# Side-chain swaps in a minibinder against a PIG-L family deacetylase

Let's begin with an arginine. It sits on a helix of our target, a PIG-L family deacetylase, and our 63-residue minibinder meets it with backbone hydrogen bonds, a salt bridge and nonpolar side chains.

Here is the target: MPARKLFSGPDDRRIKRALCIVAHPDDIEFYCGGTVLKMTSRGVMVDFVLATSGDKGARDVSKSRAKVARIREREQEAAAYVMGVKRVAFLRHPDAELVEDLELREELVREIRASKPDVLLTFDPNVSYRYHPDHRVVGRVALDAAWPCARDPLTYPKAGAAHETKEAWCFAGLQPTLEVDVGDVLEAKIEARLAHASQTASPTGLRRRWRFSARVERFHQVDLR

And here is the starting binder: PFSYEEGEKLDFQDPAFKKWLEEEDEDDGKKRIFDFDDDNSEADPRKKRLKEVIDKLLKKYLS

The two are predicted to dock like this:
Amino acid sequence: MPARKLFSGPDDRRIKRALCIVAHPDDIEFYCGGTVLKMTSRGVMVDFVLATSGDKGARDVSKSRAKVARIREREQEAAAYVMGVKRVAFLRHPDAELVEDLELREELVREIRASKPDVLLTFDPNVSYRYHPDHRVVGRVALDAAWPCARDPLTYPKAGAAHETKEAWCFAGLQPTLEVDVGDVLEAKIEARLAHASQTASPTGLRRRWRFSARVERFHQVDLR
Amino acid sequence: PFSYEEGEKLDFQDPAFKKWLEEEDEDDGKKRIFDFDDDNSEADPRKKRLKEVIDKLLKKYLS
């Protein structure tokens, strides 16, 4: 199906809170950084949850995984700060080793209930081939955590009060149904991405590529009501 | 809330930012939460340092 433009007006969606659940530092800036910026510029409260701190993402192999994780956490915190994000949580699972299990599900239910999002932004889990295993795990578990789990007061009753997320916007999938034109915030999106200095071989090259390629963000919208 | 305007640039290649990325701190290895709107308690030294570093980068750009 062809994708549709997302922001026709704030009253159309009545979004006050959004939660991004992703796998690694810089995932958000790449897939939905412009959408986050458009949301925060309109007064939407946005929280981030990262399942890992990207501890295998070093180009300099002399650094320990713990050191890599700390650097990437600080980069993500800087990016979130300049994007106007309210809160960032790092669950600190080992990079590339996420397990689709009930422990992760309960953790994500707890984060959803604490954030109380109207909209969940996460990975589309429905990509069969050549898809990062952490992205698939996060997308599957986050969607199940949001529906049915977080809204059921009998499911993980000690993980906070039940919450009904209204919809999910799933990026990186094969069947986008929503497009967001982020041209009006493109330079801000690029600056947020550049906060990930350890992940940037050429700032000039990245600016050039993203000015060409990063003006549209695409999602598969899911009604969770 | 911090907002971007056209013409504002933060140089994340600046040595001050890169030095801050490399600084050691105490860390218990458990879940990490970074709440930007929590009041200014001194419970999170990484938050205080981040604000100082970003403010320093902004001053360099504006001067």
């Amino acid at each position: 199906m062809p994708a549709r433009k997302l922001f026709s007006g704030p009253d159309d969606r009545r979004i006050k809170r959004a939660l991004c659940i992703v796998a690694h530092p810089d995932d958000i800036e790449f897939y939905c950084g412009g959408t986050v910026l458009k949301m925060t510029s309109r007064g939407v409260m946005v929280d981030f949850v990262l399942a890992t701190s990207g501890d295998k993402g070093a180009r300099d192999v002399s650094k320990s995984r713990a050191k890599v994780a700390r650097i990437r956490e600080r980069e993500q915190e800087a990016a979130a700060y300049v994007m106007g994000v309210k809160r960032v949580a790092f669950l600190r699972h080992p990079d590339a080793e996420l397990v689709e299990d009930l422990e992760l599900r309960e953790e994500l239910v707890r984060e959803i209930r604490a954030s109380k999002p109207d909209v969940l932004l996460t990975f589309d889990p429905n990509v069969s081939y050549r898809y990062h295993p952490d992205h698939r795990v996060v997308g599957r578990v986050a969607l199940d955590a949001a529906w049915p789990c977080a809204r059921d007061p009998l499911t993980y009753p000690k993980a906070g009060a039940a919450h009904e997320t209204k919809e999910a916007w799933c990026f990186a999938g094969l069947q986008p149904t929503l497009e967001v034109d982020v041209g009006d915030v493109l330079e801000a999106k690029i600056e947020a991405r550049l906060a990930h200095a350890s992940q940037t071989a050429s700032p000039t090259g990245l600016r050039r590529r993203w000015r060409f390629s990063a003006r549209v963000e695409r999602f598969h919208q899911v009604d969770l009501r | 809330p911090f907002s971007y305007e056209e013409g504002e640039k933060l140089d994340f290649q600046d040595p001050a930012f890169k030095k801050w990325l490399e600084e050691e701190d105490e860390d218990d290895g458990k879940k990490r939460i970074f709440d930007f709107d929590d009041d200014n308690s001194e419970a999170d030294p990484r938050k205080k340092r981040l604000k100082e570093v970003i403010d320093k980068l902004l001053k360099k750009y504006l001067s």

That arginine is the target's R74. Around it, the binder lays three helices against the surface and pairs a short strand with a target strand. Every structure and binding outcome here comes from computational prediction, not measurement. We compare each mutant with the running best, initially the starting binder.

## Y to K at position 4

With Y to K at position 4, the predicted complex seems about as tightly bound. This tyrosine, in the binder's first helix, rests against target A188 and E191, whereas lysine finds no lasting partner. Those contacts apparently contribute little, and we keep Y4.

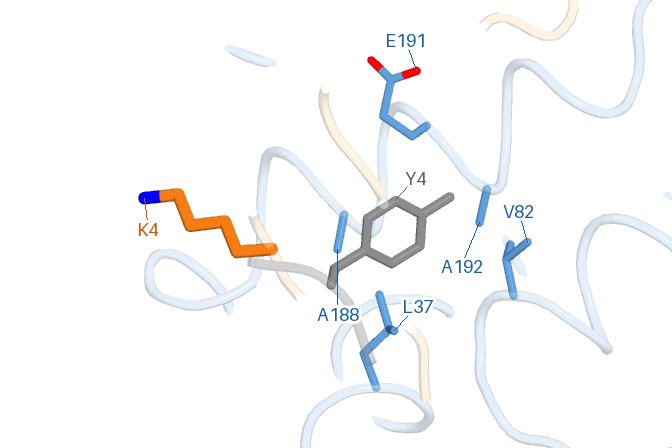
Y to K at position 4, with the old side chain gray, the new one orange, and target residues, including A188 and E191, blue. In every panel, a dashed line is a polar contact in that particular model; some don't hold up in repeat predictions, and the text doesn't count them.

## F to N at position 17

For F to N at position 17, we compute far weaker binding. Phenylalanine in the second helix covers target A78; with asparagine, the binder cannot be placed reliably. A small polar amide is probably a poor cover for this nonpolar spot. F17 stays.

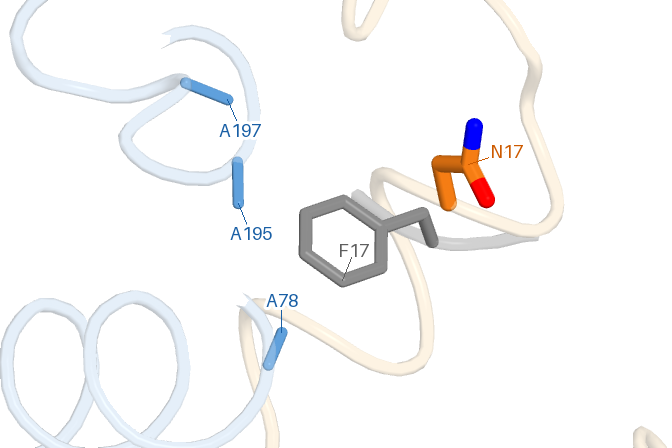
F to N at position 17, overlaid on the earlier pose, near target A78, A195 and A197.

## W to Q at position 20

According to the prediction, the mutant with W to Q at position 20 binds far worse than the running best. Tryptophan, also in the second helix, lies against target R74 while its backbone hydrogen-bonds to that arginine. Glutamine leaves the binder's placement uncertain, perhaps because it offers no broad, flat face. We drop it.

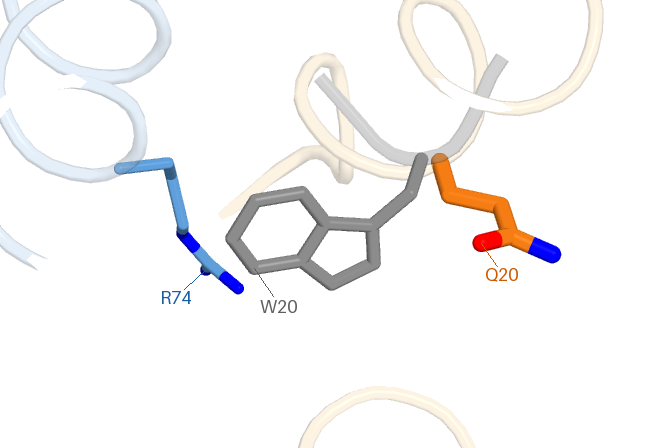
W to Q at position 20, beside target R74.

## W to F at position 20

With W to F at position 20, the modelled complex seems more tightly bound. Phenylalanine preserves both the packing and the backbone hydrogen bond with target R74. Meanwhile, target K67 loses its hydrogen bond to the binder's E22 backbone and its salt bridge to E24. The smaller ring may fit more comfortably, but the contacts don't explain the gain. We carry F20 forward.

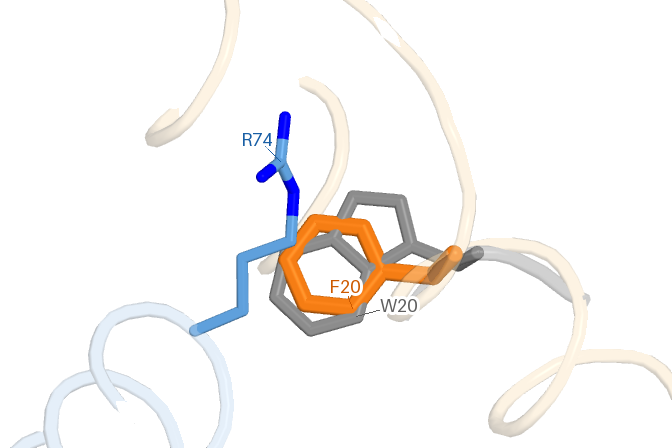
W to F at position 20, beside target R74.

## P to M at position 1

For P to M at position 1, computed binding is essentially unaltered. The terminal proline only grazes target V82 and G84, and methionine settles on nothing. The binder's F2 also loses its backbone hydrogen bond to V82, at no evident cost. We keep proline.

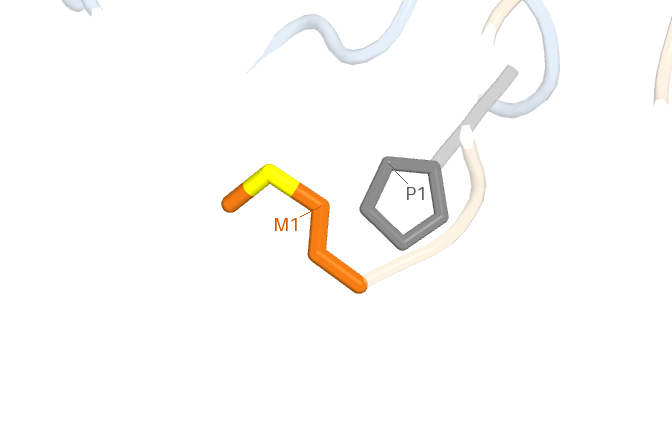
P to M at position 1, with the old binder overlaid on the new pose and no target residue close enough to draw.

## L to D at position 21

The prediction has L to D at position 21 binding far worse than the running best. From the second helix, leucine nestles against target I71, R74 and E75. Aspartate yields no dependable pose, plausibly because it removes nonpolar surface and brings negative charge near E75. Leucine stays.

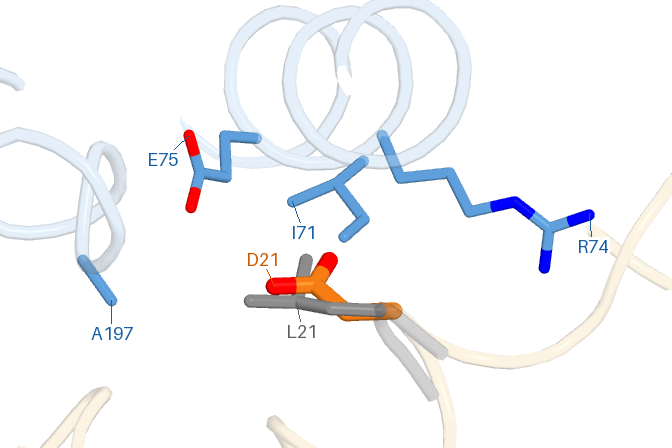
L to D at position 21, among target I71, R74, E75 and A197.

## F to R at position 20

With F to R at position 20, the predicted complex seems much more loosely bound. Where phenylalanine leans on target R74, we now offer another positive charge, and the binder's position becomes uncertain. Repulsion may compound the loss of the ring. We keep F20.

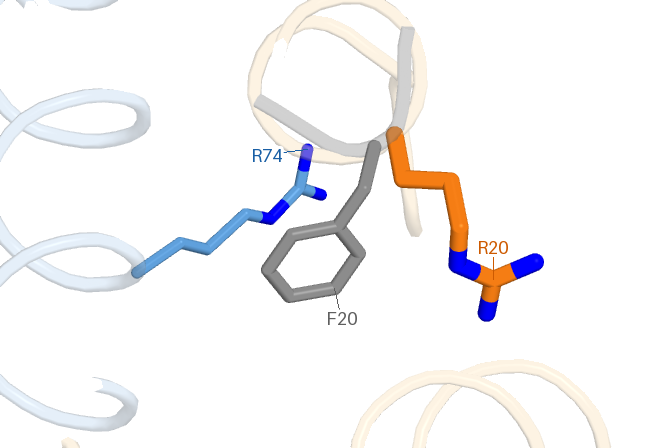
F to R at position 20, beside target R74.

## F to K at position 2

For F to K at position 2, we compute roughly unchanged binding. Phenylalanine, in the opening loop, meets target V82 through packing and a backbone hydrogen bond; lysine merely brushes it. The binder's L10 also loses its backbone hydrogen bond to target E191. This tip of the chain appears tolerant, and the running best stands.

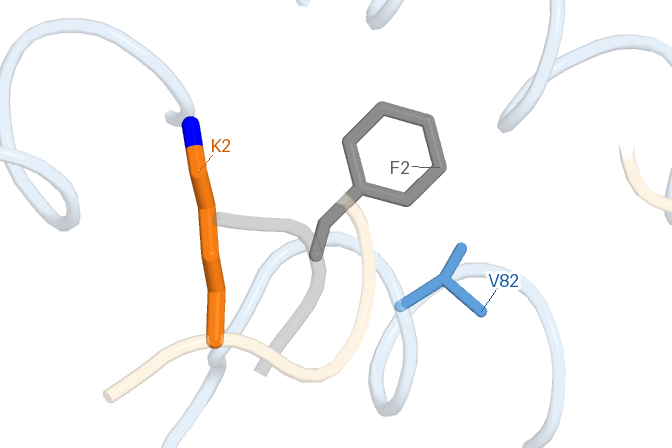
F to K at position 2, near target V82, with the old binder overlaid on the new pose.

## G to Y at position 29

According to the prediction, G to Y at position 29 makes binding far worse. Glycine, in the loop before the binder's strand, hardly reaches target R92. Tyrosine gains a backbone hydrogen bond there and lies against target R70, but the salt bridges from binder D25 to target R74 and binder D27 to target R92 disappear.

The bulkier residue probably reshapes the loop, at a cost that outweighs both the new contacts and D27's move away from target E73. We keep glycine.

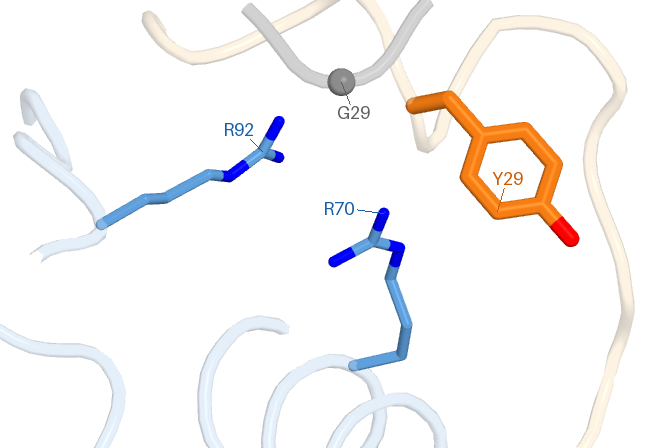
G to Y at position 29, near target R70 and R92.

## G to I at position 7

With G to I at position 7, the modelled complex seems more tightly bound. This first-helix glycine has no persistent contact, whereas isoleucine reaches target V82, A188 and E191. Its neighbours adjust: binder F2 gains target Y81 and binder Y4 gains target L37, although backbone hydrogen bonds to V82 and E191 are lost. Binder K9 also moves away from the target's positive R207.

Isoleucine likely fills a vacant patch, and it may steady the helix too. We carry I7 forward alongside F20.

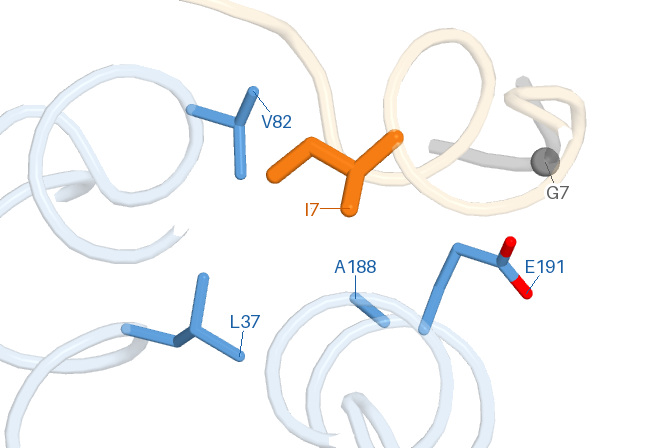
G to I at position 7, among target L37, V82, A188 and E191, with the old binder overlaid on the new pose.

## E to L at position 8

For E to L at position 8, computed binding is about the same. Glutamate in the first helix touches target E187 and A188; leucine retains only E187, and binder Y4 and I7 lose some packing. Removing an acid beside an acid may offset those losses. E8 stays.

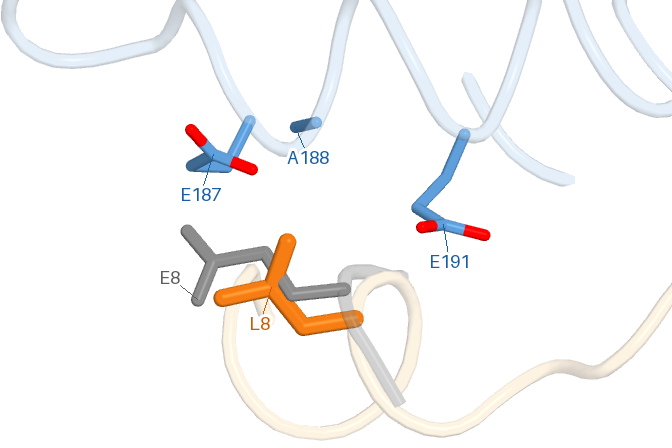
E to L at position 8, near target E187, A188 and E191.

## Y to L at position 4

The mutant with Y to L at position 4 is predicted to bind much like the running best. By now, tyrosine hydrogen-bonds to target S41 and the L37 backbone, and rests against both, as well as V185 and A188. Leucine keeps only V185. So even a well-connected residue can apparently be dispensable, though we retain Y4.

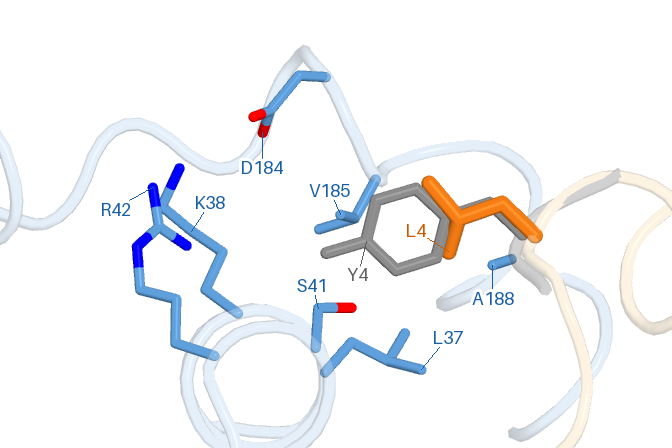
Y to L at position 4, with target residues including L37, S41, V185 and A188.

## F to E at position 20

With F to E at position 20, the predicted complex seems far more loosely bound. You might expect a salt bridge to target R74, but glutamate scarcely reaches it, giving up phenylalanine's packing and backbone hydrogen bond. Among other shifts, binder E24 loses its salt bridge to target K67. Taken together, the swaps here suggest a need for an aromatic face, so F20 stays.

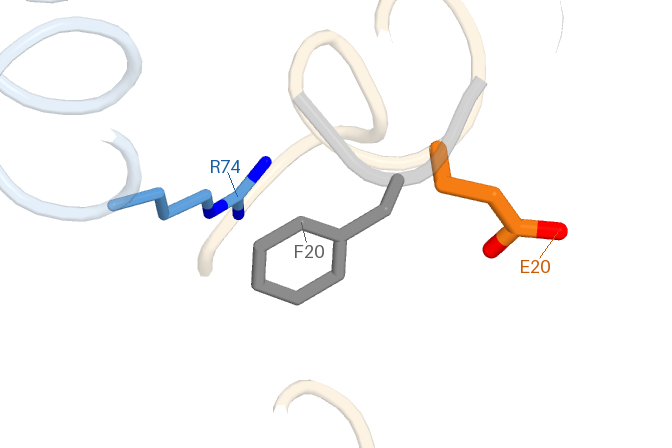
F to E at position 20, beside target R74.

## F to V at position 34

For F to V at position 34, we compute tighter binding. Both residues, on the binder's strand, touch target E77 and pair backbones with target V88. Nearby, binder F36 trades contact with target V85 for E77. The contacts say little about why this helps; valine's branched side chain may simply favor the strand shape. V34 joins the running best.

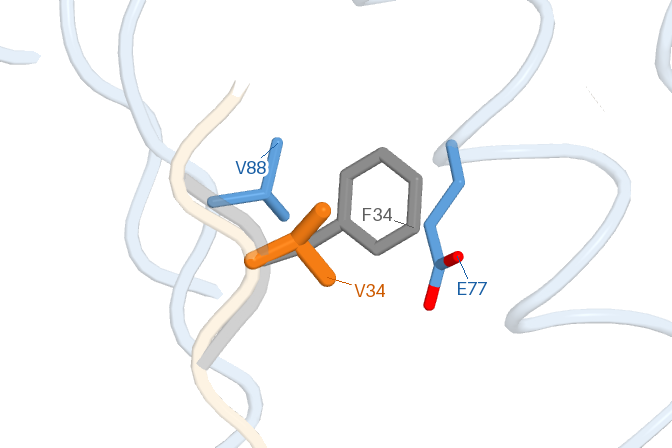
F to V at position 34, near target E77 and V88.

## I to Y at position 33

According to the prediction, I to Y at position 33 makes little difference to binding. On the strand, isoleucine lies against target R87; tyrosine instead meets target A89 and hydrogen-bonds to E111. Binder K31 switches its salt bridge from E111 to target E107. It looks like an even trade, and we keep I33.

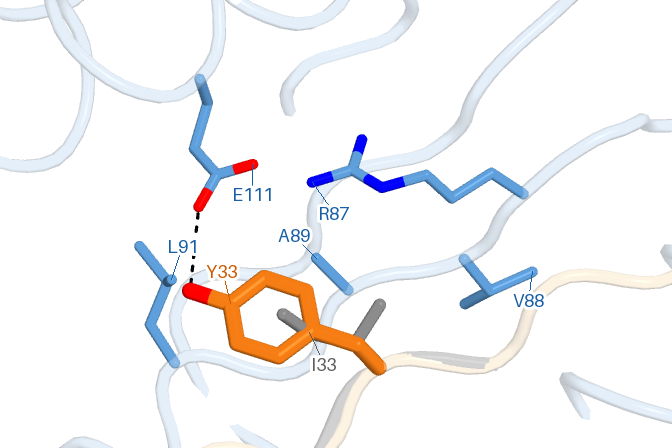
I to Y at position 33, with target residues including R87, A89 and E111.

## L to F at position 50

With L to F at position 50, the modelled complex seems more loosely bound. Both side chains reach from the third helix to target E77, A78 and Y81. Contacts come and go elsewhere: binder Q13 gains a hydrogen bond to the target's L194 backbone, for instance, while binder Y4 loses its bond to L37. The larger ring may nudge the whole binder out of its preferred seat. Leucine stays.

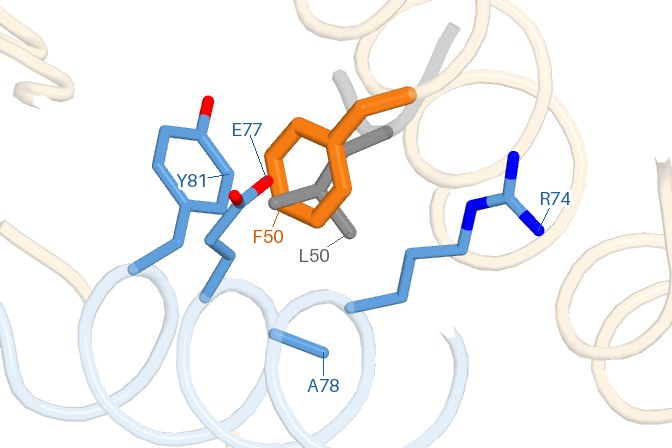
L to F at position 50, among target R74, E77, A78 and Y81.

## E to Y at position 24

For E to Y at position 24, computed binding is essentially unchanged. This loop glutamate forms a salt bridge with target K67, while tyrosine only skims target R74. Binder E22 loses its backbone hydrogen bond to K67 too, suggesting that these links contribute little. We keep E24.

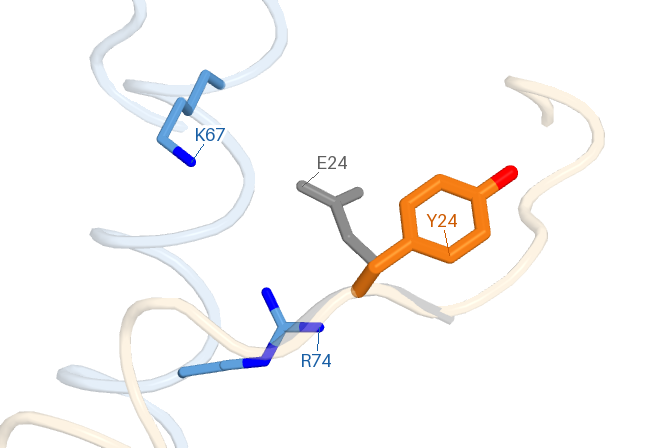
E to Y at position 24, near target K67 and R74.

## What this target wants from a binder

Our overall best combines G to I at position 7, W to F at position 20 and F to V at position 34, and its predicted binding is far better than the starting binder's.

Here is its sequence: PFSYEEIEKLDFQDPAFKKFLEEEDEDDGKKRIVDFDDDNSEADPRKKRLKEVIDKLLKKYLS

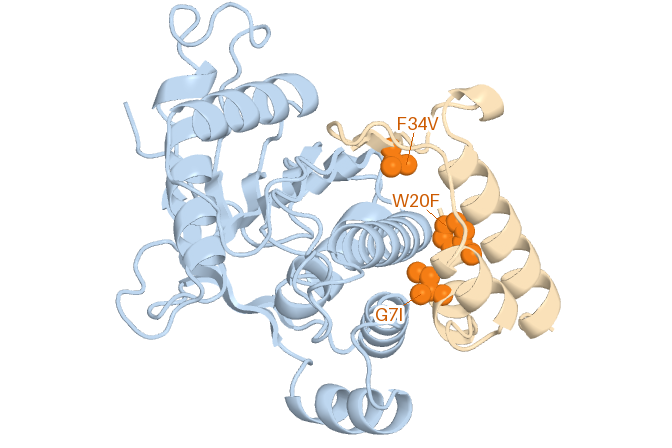
The whole final complex, with the target pale blue, the binder pale orange, and side chains that differ from the start as orange spheres.

The predictions favor a nonpolar face on the binder's second helix: F17 over target A78, an aromatic ring at position 20, preferably phenylalanine, against target R74, and L21 beside it. They also favor isoleucine at position 7 near target V82 and A188, valine at position 34 on the paired strand, and glycine at position 29, in the loop whose acids meet the target's arginines.

They count against the polar or charged replacements tried at positions 17, 20 and 21, and against a bulky ring at 29 or 50. Positions 1, 2, 4, 8, 24 and 33 tolerate the swaps we have seen. For tight predicted binding, then, preserve the nonpolar face around target R74 first, and size the surrounding side chains to the space available.